# Changes to a helical minibinder for RadC

## The starting design

The starting design was an 83-residue minibinder, two helices joined by a short loop, modelled against the DNA repair protein RadC from Eubacteriales. All structures and binding outcomes described here came from computer prediction, not from measurement.

Target sequence: MNENFSSLPQEDRPYERCIRHGVQSLSNRDLLAVILRTGAKGRNVLELAGDLLKLVPEREGFTGIRRLSLDELSKVKGIGKVKAVQLKCLLEIARRMAREEAGEGTHFTSPSAVANYYMEDLRHEEQEVLLLLMLNQRGRLIKERYMFKGTVNASVISPREIFVEALASRAVQIILLHNHPSGDASPSPEDLNVTRRIKEAGQLLGIALTDHIIIGEHAYVSLREEHYL

Starting binder sequence: GGSDDEDELDEEYYEELKEEIEDQLEFYKAALARLRRLEADDSISDEIREIVRELIEAVREEMDELDEEMEAVERERRRARRR

Structure prediction before any mutation:
Amino acid sequence: MNENFSSLPQEDRPYERCIRHGVQSLSNRDLLAVILRTGAKGRNVLELAGDLLKLVPEREGFTGIRRLSLDELSKVKGIGKVKAVQLKCLLEIARRMAREEAGEGTHFTSPSAVANYYMEDLRHEEQEVLLLLMLNQRGRLIKERYMFKGTVNASVISPREIFVEALASRAVQIILLHNHPSGDASPSPEDLNVTRRIKEAGQLLGIALTDHIIIGEHAYVSLREEHYL
Amino acid sequence: GGSDDEDELDEEYYEELKEEIEDQLEFYKAALARLRRLEADDSISDEIREIVRELIEAVREEMDELDEEMEAVERERRRARRR
């Protein structure tokens, strides 16, 4: 019965509060509750919103919700497929806005800066993902491209595909990132061999491979820091 | 002014699309020339030469796709002019 805002005085309802005092007056819970509109049996929408913000304990807030798959979100009582899709889309829009503000011109000062920037995107991926970063002469990000999703190994990482993309963006530096779903960031012999091949081809093409970073669950390995580059 | 300004902006839009495609084609043409010089270079290893050959083929494929895109832009431009 009490699946919406009806249990609050009208002036305290998030919608009415937004109108009177502006959107800046809303808590994260209020914002999420307005988006969700209705709760679930036994849990009003404010309670549902609060529970969602705490659902990933090591990362409370919207970024925690973002880590949940569509399937995981759909299993939350009060969140069906429609609401789960809406939440994923909302959080993807926010991610794109942040990328646009940081976008072209982002300057990475160290391997740790690169790893930390992408850690949350990559650490929980169940399949191997390869990400190509394309940089200008001053090391500023021109473009990023997810090259593969699925099993990533030496035979799948193709100099052809990497350098076609890098040439198209007119990059002069590239960085490779990939995750190990096992959580172990240690490079395989295959990782080292493909890194050597990409470095050698890049030197000839004037497109330097400046790092290859492997993302695990709690750590990363930079092949540059480990002196493989 | 009125519809003349909008027609001029439509033409400017299509010219910008064509210029972007032409710029990409010119870049790939220069890249292809460099790759062919590398392919012929006796000093590179057989492994690197094979990578260069793969890149030559990939660049040629990209240029073919851009040529097709140019034709599509021209077709779309002609349709817009008939209105």

The binder lay across two target helices, one carrying P159, R160, F163 and L167, the other R197, E200, A201, L204 and L205. From the binder's second helix, I48 rested against target E200 and L204, I51 against P159 and A201, and L55 against R160, F163 and L205. From its first helix, F27 covered target L167 and the loop residue R170, while R34 hydrogen-bonded to the backbone of L204 and L205.

Salt bridges surrounded this largely nonpolar patch. Binder D23 paired with target R170, binder E61 with R160, and binder E47 with R196 and R197, although E47 also sat near the like charge of target E200.

Each mutant was built on and compared with the baseline, meaning the best design up to that point. All changes were in the binder.

## D10L, E54A and E74K

Changing D to L at position 10, E to A at position 54 and E to K at position 74 was predicted to boost binding greatly. Only position 54, in the second helix, touched the target. Glutamate had leaned against target R160 without forming a salt bridge, and alanine kept that contact with a much smaller side chain.

The binder settled into a different position. Its Q24 now lay against target R170, and its Y28 hydrogen-bonded to the backbone of target L167 and A168. The E47 bridge to target R196, the E61 bridge to R160 and the L55 contact with R160 were lost. A closer fit of the first helix may have outweighed those losses, but no single change could be credited. This mutant became the baseline.

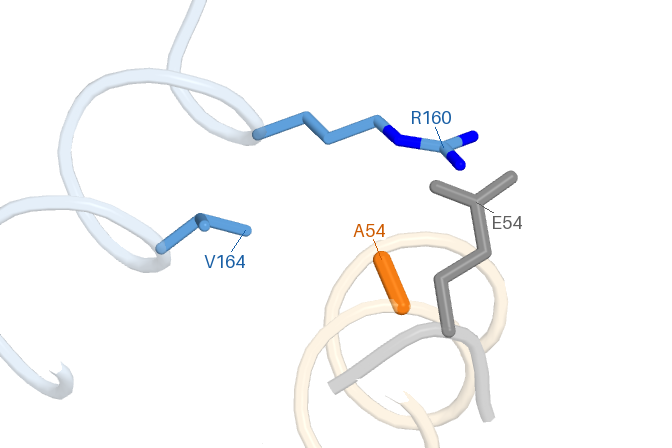
E54A beside target R160 and V164, with the old binder laid onto the new pose, the old side chain in gray, the new one in orange and target residues in blue. The close-ups each come from a single predicted structure, whose polar contacts are dashed; the description keeps to bonds found in a majority of the models.

## E20H and F27M

The calculation strongly disfavored E to H at position 20 combined with F to M at position 27. The mutant could not be placed reliably on the target, so its contacts were unknown. In the baseline, E20 had made no lasting contact, whereas the F27 ring had lain against target L167 and R170. A flexible methionine may have been a poor substitute for that flat surface, though the histidine could also have contributed. Neither change was kept.

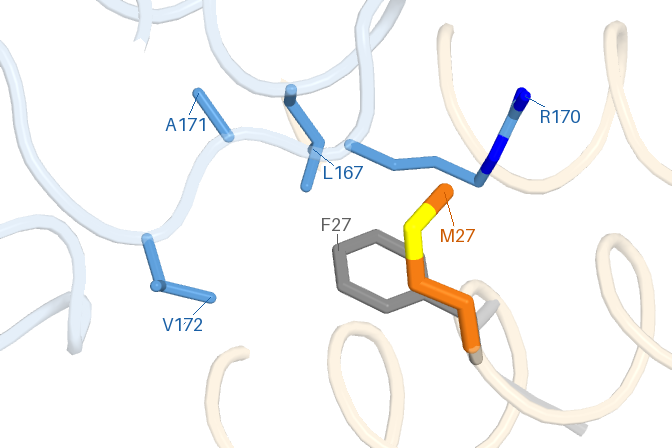
F27M with target L167, R170, A171 and V172, the mutant laid onto the earlier design's pose.

## E65A and E76G

Together, E to A at position 65 and E to G at position 76 were predicted to diminish binding. Both sites lay in the second helix and had no regular contact with the target before or after, so the contacts did not explain the result. Glycine tends to loosen helices, which may have played a part. The baseline stayed.

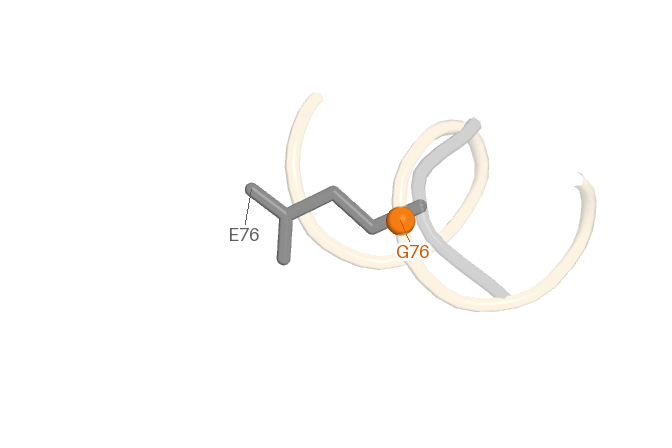
E76G, with the old binder laid onto the new pose and no target residue near enough to draw.

## Y13F

Y to F at position 13 was disfavored by the calculation. This removed only a hydroxyl from the first helix, and neither ring engaged the target consistently. The binder nevertheless moved, and its Y28 no longer rested against target R170. That loss may have mattered, but how the change caused it was unclear. Tyrosine was retained.

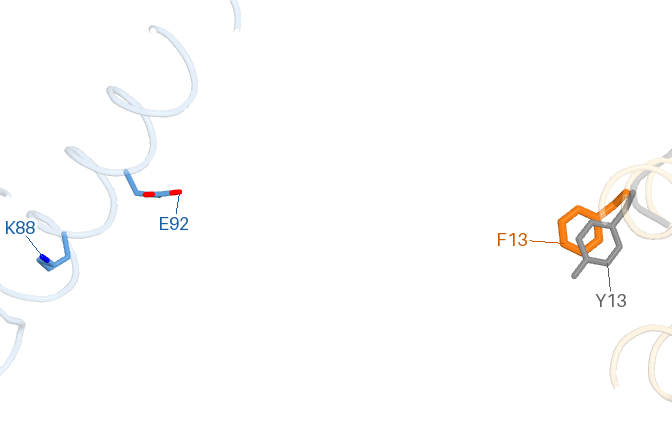
Y13F with target K88 and E92.

## E76S

On its own, E to S at position 76 was predicted to diminish binding. Neither side chain reached the target, so any effect was presumably indirect. A long, charged residue may suit this stretch of the second helix, where glutamate could pair with the binder's nearby arginines. The change was dropped.

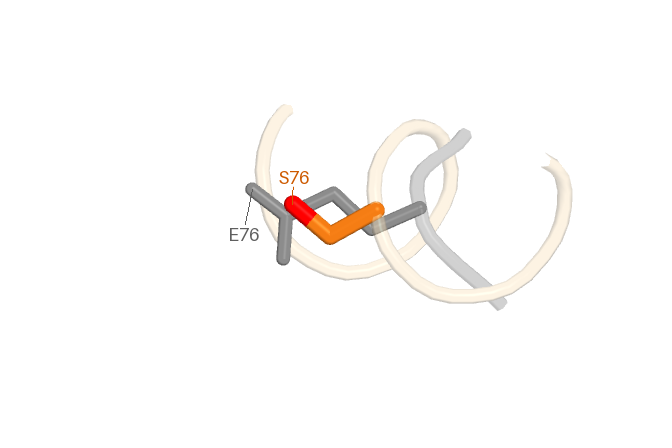
E76S, with the old binder laid onto the new pose and no target residue within drawing range.

## E65D

E to D at position 65 left predicted binding about the same. The change shortened a second-helix side chain while preserving its negative charge, and neither acid had a stable partner on the target. The baseline kept its glutamate.

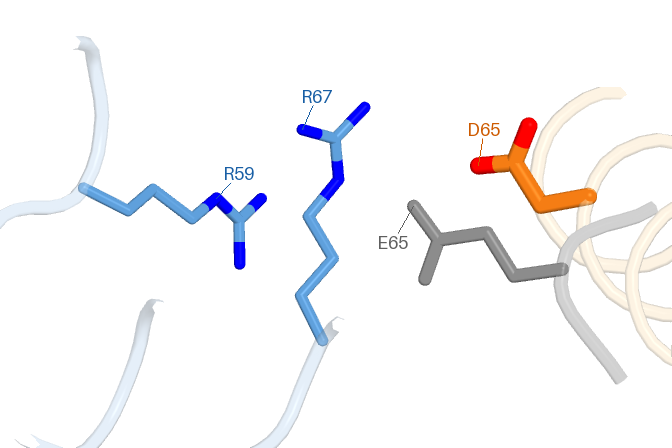
E65D with target R59 and R67.

## F27Y, Y28M and E76L

A mutant with F to Y at position 27, Y to M at position 28 and E to L at position 76 was disfavored by the calculation. Y28 had lain against target L167 and R170 and bonded to the backbone of L167 and A168, but methionine only touched A168. Y27 kept the R170 contact and exchanged its packing against L167 for a hydrogen bond to that residue's backbone. Position 76 remained off the interface.

As the binder moved, its D23 formed a salt bridge with target R170 and its Q24 bonded to the A168 backbone. These polar gains apparently did not make up for the lost ring at position 28, although the other changes may have shared the cost. All three were discarded.

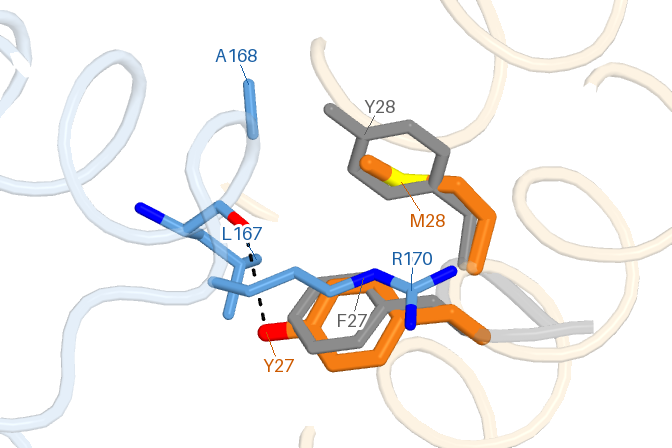
Y28M and F27Y with target L167, A168 and R170, the old binder laid onto the new pose.

## Q24T, Y28M and I51T

Q to T at position 24, Y to M at position 28 and I to T at position 51 were jointly predicted to diminish binding. T24 still hydrogen-bonded to target R170 and now touched A168. M28 rested on L167 and A168 but lacked tyrosine's backbone bonds and its R170 contact. I51 had fitted against target P159, R160 and F163, whereas the smaller, polar threonine met L204 instead.

In the altered pose, binder A31 reached target L167, L35 reached L205 and V52 reached L204. Meanwhile binder E47 lost its bridge to R197, I48 left A201 and A54 left R160. Poorer packing at positions 28 and 51 was a plausible cause, though their effects could not be separated. The baseline was unchanged.

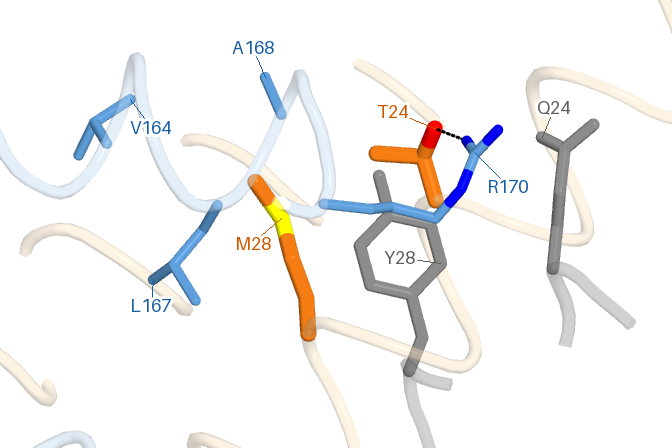
Y28M and Q24T with target V164, L167, A168 and R170.

## E16S and Y28F

The calculation had no real preference for or against E to S at position 16 with Y to F at position 28. Position 16 stayed clear of the target. Phenylalanine gave up tyrosine's backbone hydrogen bonds and its L167 contact but lay against target A168 and R170, and binder E62 also reached A168. This suggested that the ring mattered more than its hydroxyl. The mutant was not adopted.

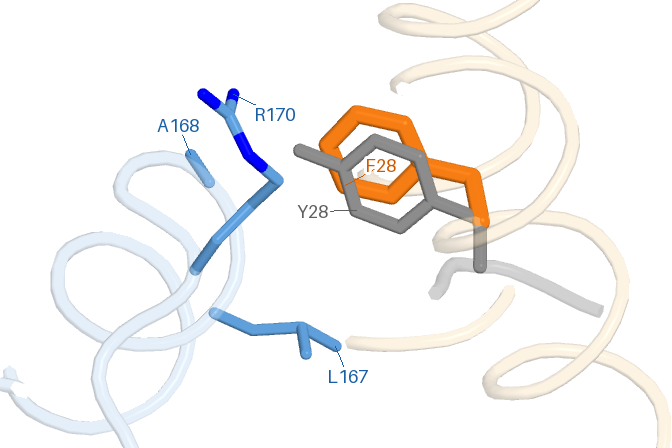
Y28F with target L167, A168 and R170.

## E16D, L17H and E76R

Predicted binding held roughly level with E to D at position 16, L to H at position 17 and E to R at position 76. None of these sites held on to the target in either form. The binder moved, and its Y28 lost the bond to the backbone of target L167, another hint that this bond was dispensable. In this combination position 76 tolerated a long side chain of the opposite charge. The changes were not carried forward.

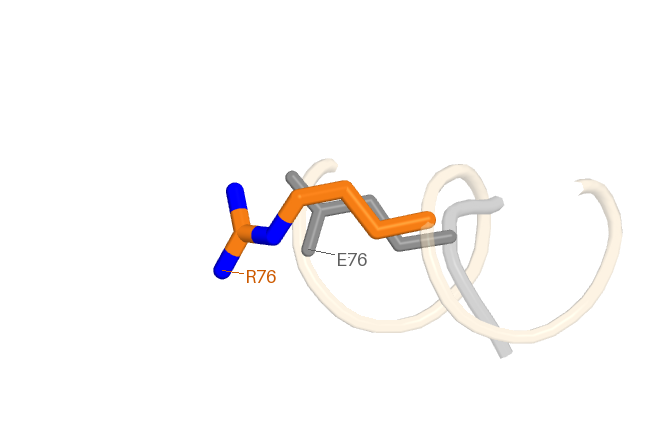
E76R, with the old binder laid onto the new pose and no target residue close enough to show.

## Y28L

The single change of Y to L at position 28 was predicted to diminish binding. Leucine kept none of tyrosine's contacts with target L167, A168 and R170. Other contacts went too: binder Q24 let go of R170, and binder V59 of L167. Since phenylalanine had been tolerated and both methionine mutants disfavored, this site seemed to need an aromatic ring, with its reach and its flat face for the arginine. Y28 stayed.

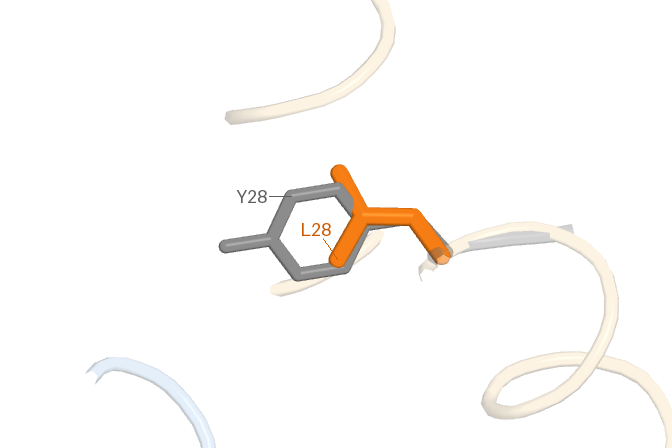
Y28L, with the old binder laid onto the new pose and no target residue near enough to appear.

## E16F, Y28F and E68A

E to F at position 16, Y to F at position 28 and E to A at position 68 made little difference to predicted binding. Positions 16 and 68 remained outside the interface. F28 again lay against target A168 and R170 without tyrosine's hydrogen bonds, supporting the view that the ring did most of the work. The baseline was retained.

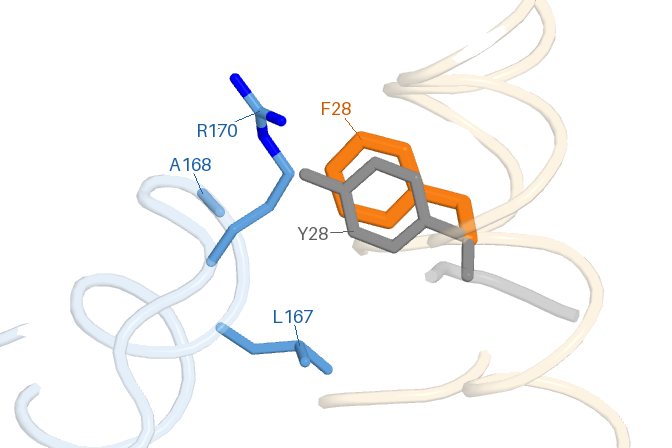
Y28F alongside target L167, A168 and R170.

## A40P

A to P at position 40 was favored by the calculation. This residue sat in the loop between the binder's helices, and neither alanine nor proline made lasting contact with the target. Binder Y28, however, gained a hydrogen bond to target R170. Proline restricts the backbone and may have steadied the turn that sets the two helices against each other. The mutant became the new baseline.

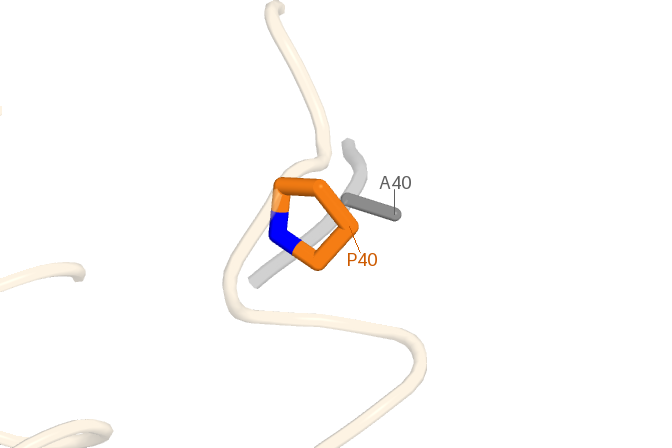
A40P, with no target residue close enough to draw.

## L35Y and V52A

The pair L to Y at position 35 and V to A at position 52 was predicted to boost binding. L35, in the first helix, had only grazed target L167 and L205. The larger tyrosine lay against both and hydrogen-bonded to the L205 backbone. Position 52, in the second helix, brushed L205 as either valine or alanine.

The binder resettled, bringing its L38 onto target L204 and L205 and its I44 onto L204, while its F27 left L167. Tyrosine probably filled a loosely packed space, and alanine may have made room for it, but neither was tried alone. Both changes entered the baseline.

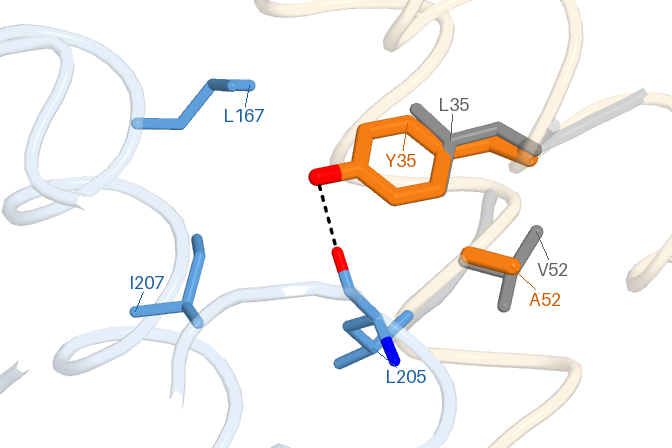
L35Y and V52A with target L167, L205 and I207, the old binder laid onto the new pose.

## L9F and E50D

With L to F at position 9 and E to D at position 50, binding was predicted to stay much as it was. Position 9 did not engage the target either way. E50, in the second helix, had only skimmed target R160, and the shorter aspartate lost even that, suggesting the contact had been worth little. Neither change was kept.

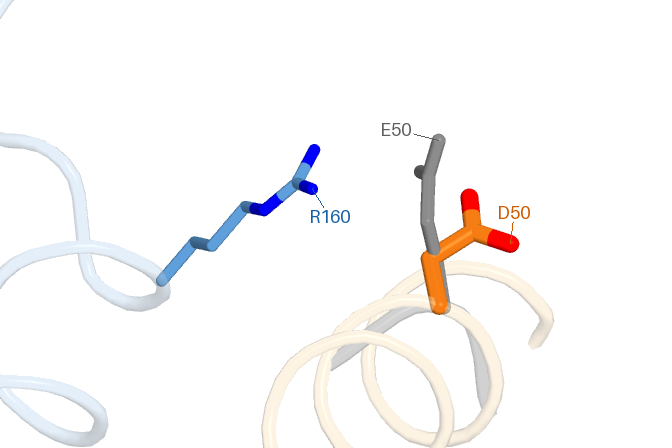
E50D with target R160.

## E6D, A58V and E68A

The calculation neither favored nor disfavored E to D at position 6, A to V at position 58 and E to A at position 68 taken together. Positions 6 and 68 stayed off the interface. A58 had made glancing contact with target V164 and L167, and the bulkier valine pressed against both as well as A168. Binder F27 regained target L167, but V59 lost it, and Y28 lost its hydrogen bond to R170. The gains and losses may have cancelled, and the baseline stood.

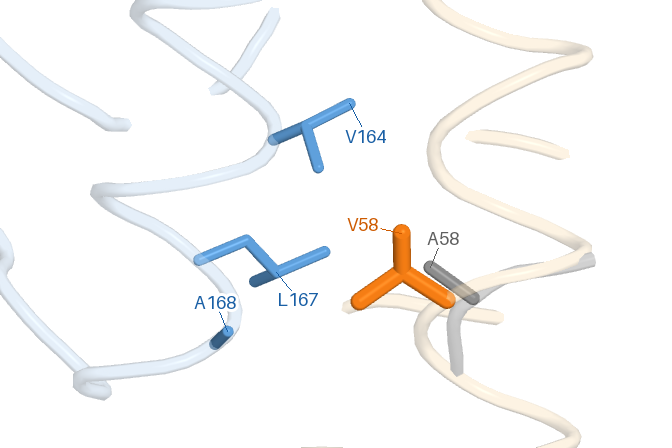
A58V with target V164, L167 and A168, the old binder laid onto the new pose.

## The final design

The best design overall was the baseline carrying D10L, L35Y, A40P, V52A, E54A and E74K. The calculation favored it by a large margin over the start and modelled its interface with confidence.

Final binder sequence: GGSDDEDELLEEYYEELKEEIEDQLEFYKAALARYRRLEPDDSISDEIREIARALIEAVREEMDELDEEMEAVKRERRRARRR

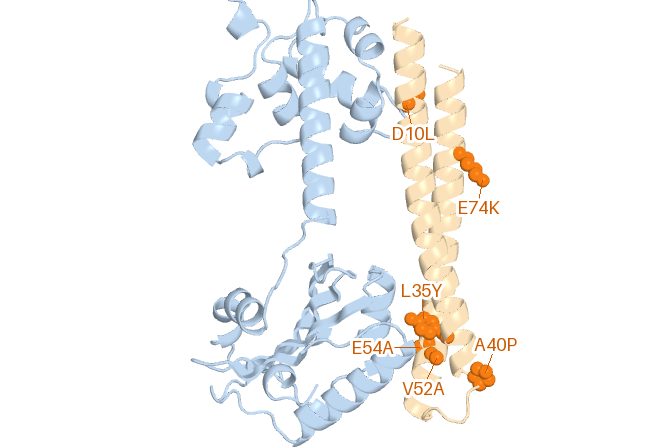
The whole final complex, with the target in pale blue, the binder in pale orange and the side chains that differ from the start as orange spheres.

## What RadC wants from a binder

The predictions favored nonpolar cover over target F163, V164, L167, L204 and L205. Binder I48, I51, L55 and V59 supplied it from the second helix, joined by L38 and the loop residue I44. Tyrosine at position 35, introduced with alanine at 52, spanned target L167 and L205 and added a backbone hydrogen bond. At the rim, binder R34 bonded to the L204 backbone, E47 paired with target R197, and alanine at 54 sufficed against R160.

Around target L167, A168 and R170, the predictions favored aromatic rings at binder positions 27 and 28, with Q24 bonding to the arginine. The evidence was firmest at 28, where tyrosine or phenylalanine served. Away from the interface, proline at loop position 40 was favored.

The calculation argued against leucine at 28, phenylalanine at 13 and serine at 76, each tried alone. Methionine at 27 or 28, threonine at 51 and glycine at 76 were also disfavored, though only in combination with other changes. Overall, the predictions favored keeping the rings beside R170 and filling the space over the target's leucines, even where some outlying salt bridges were given up.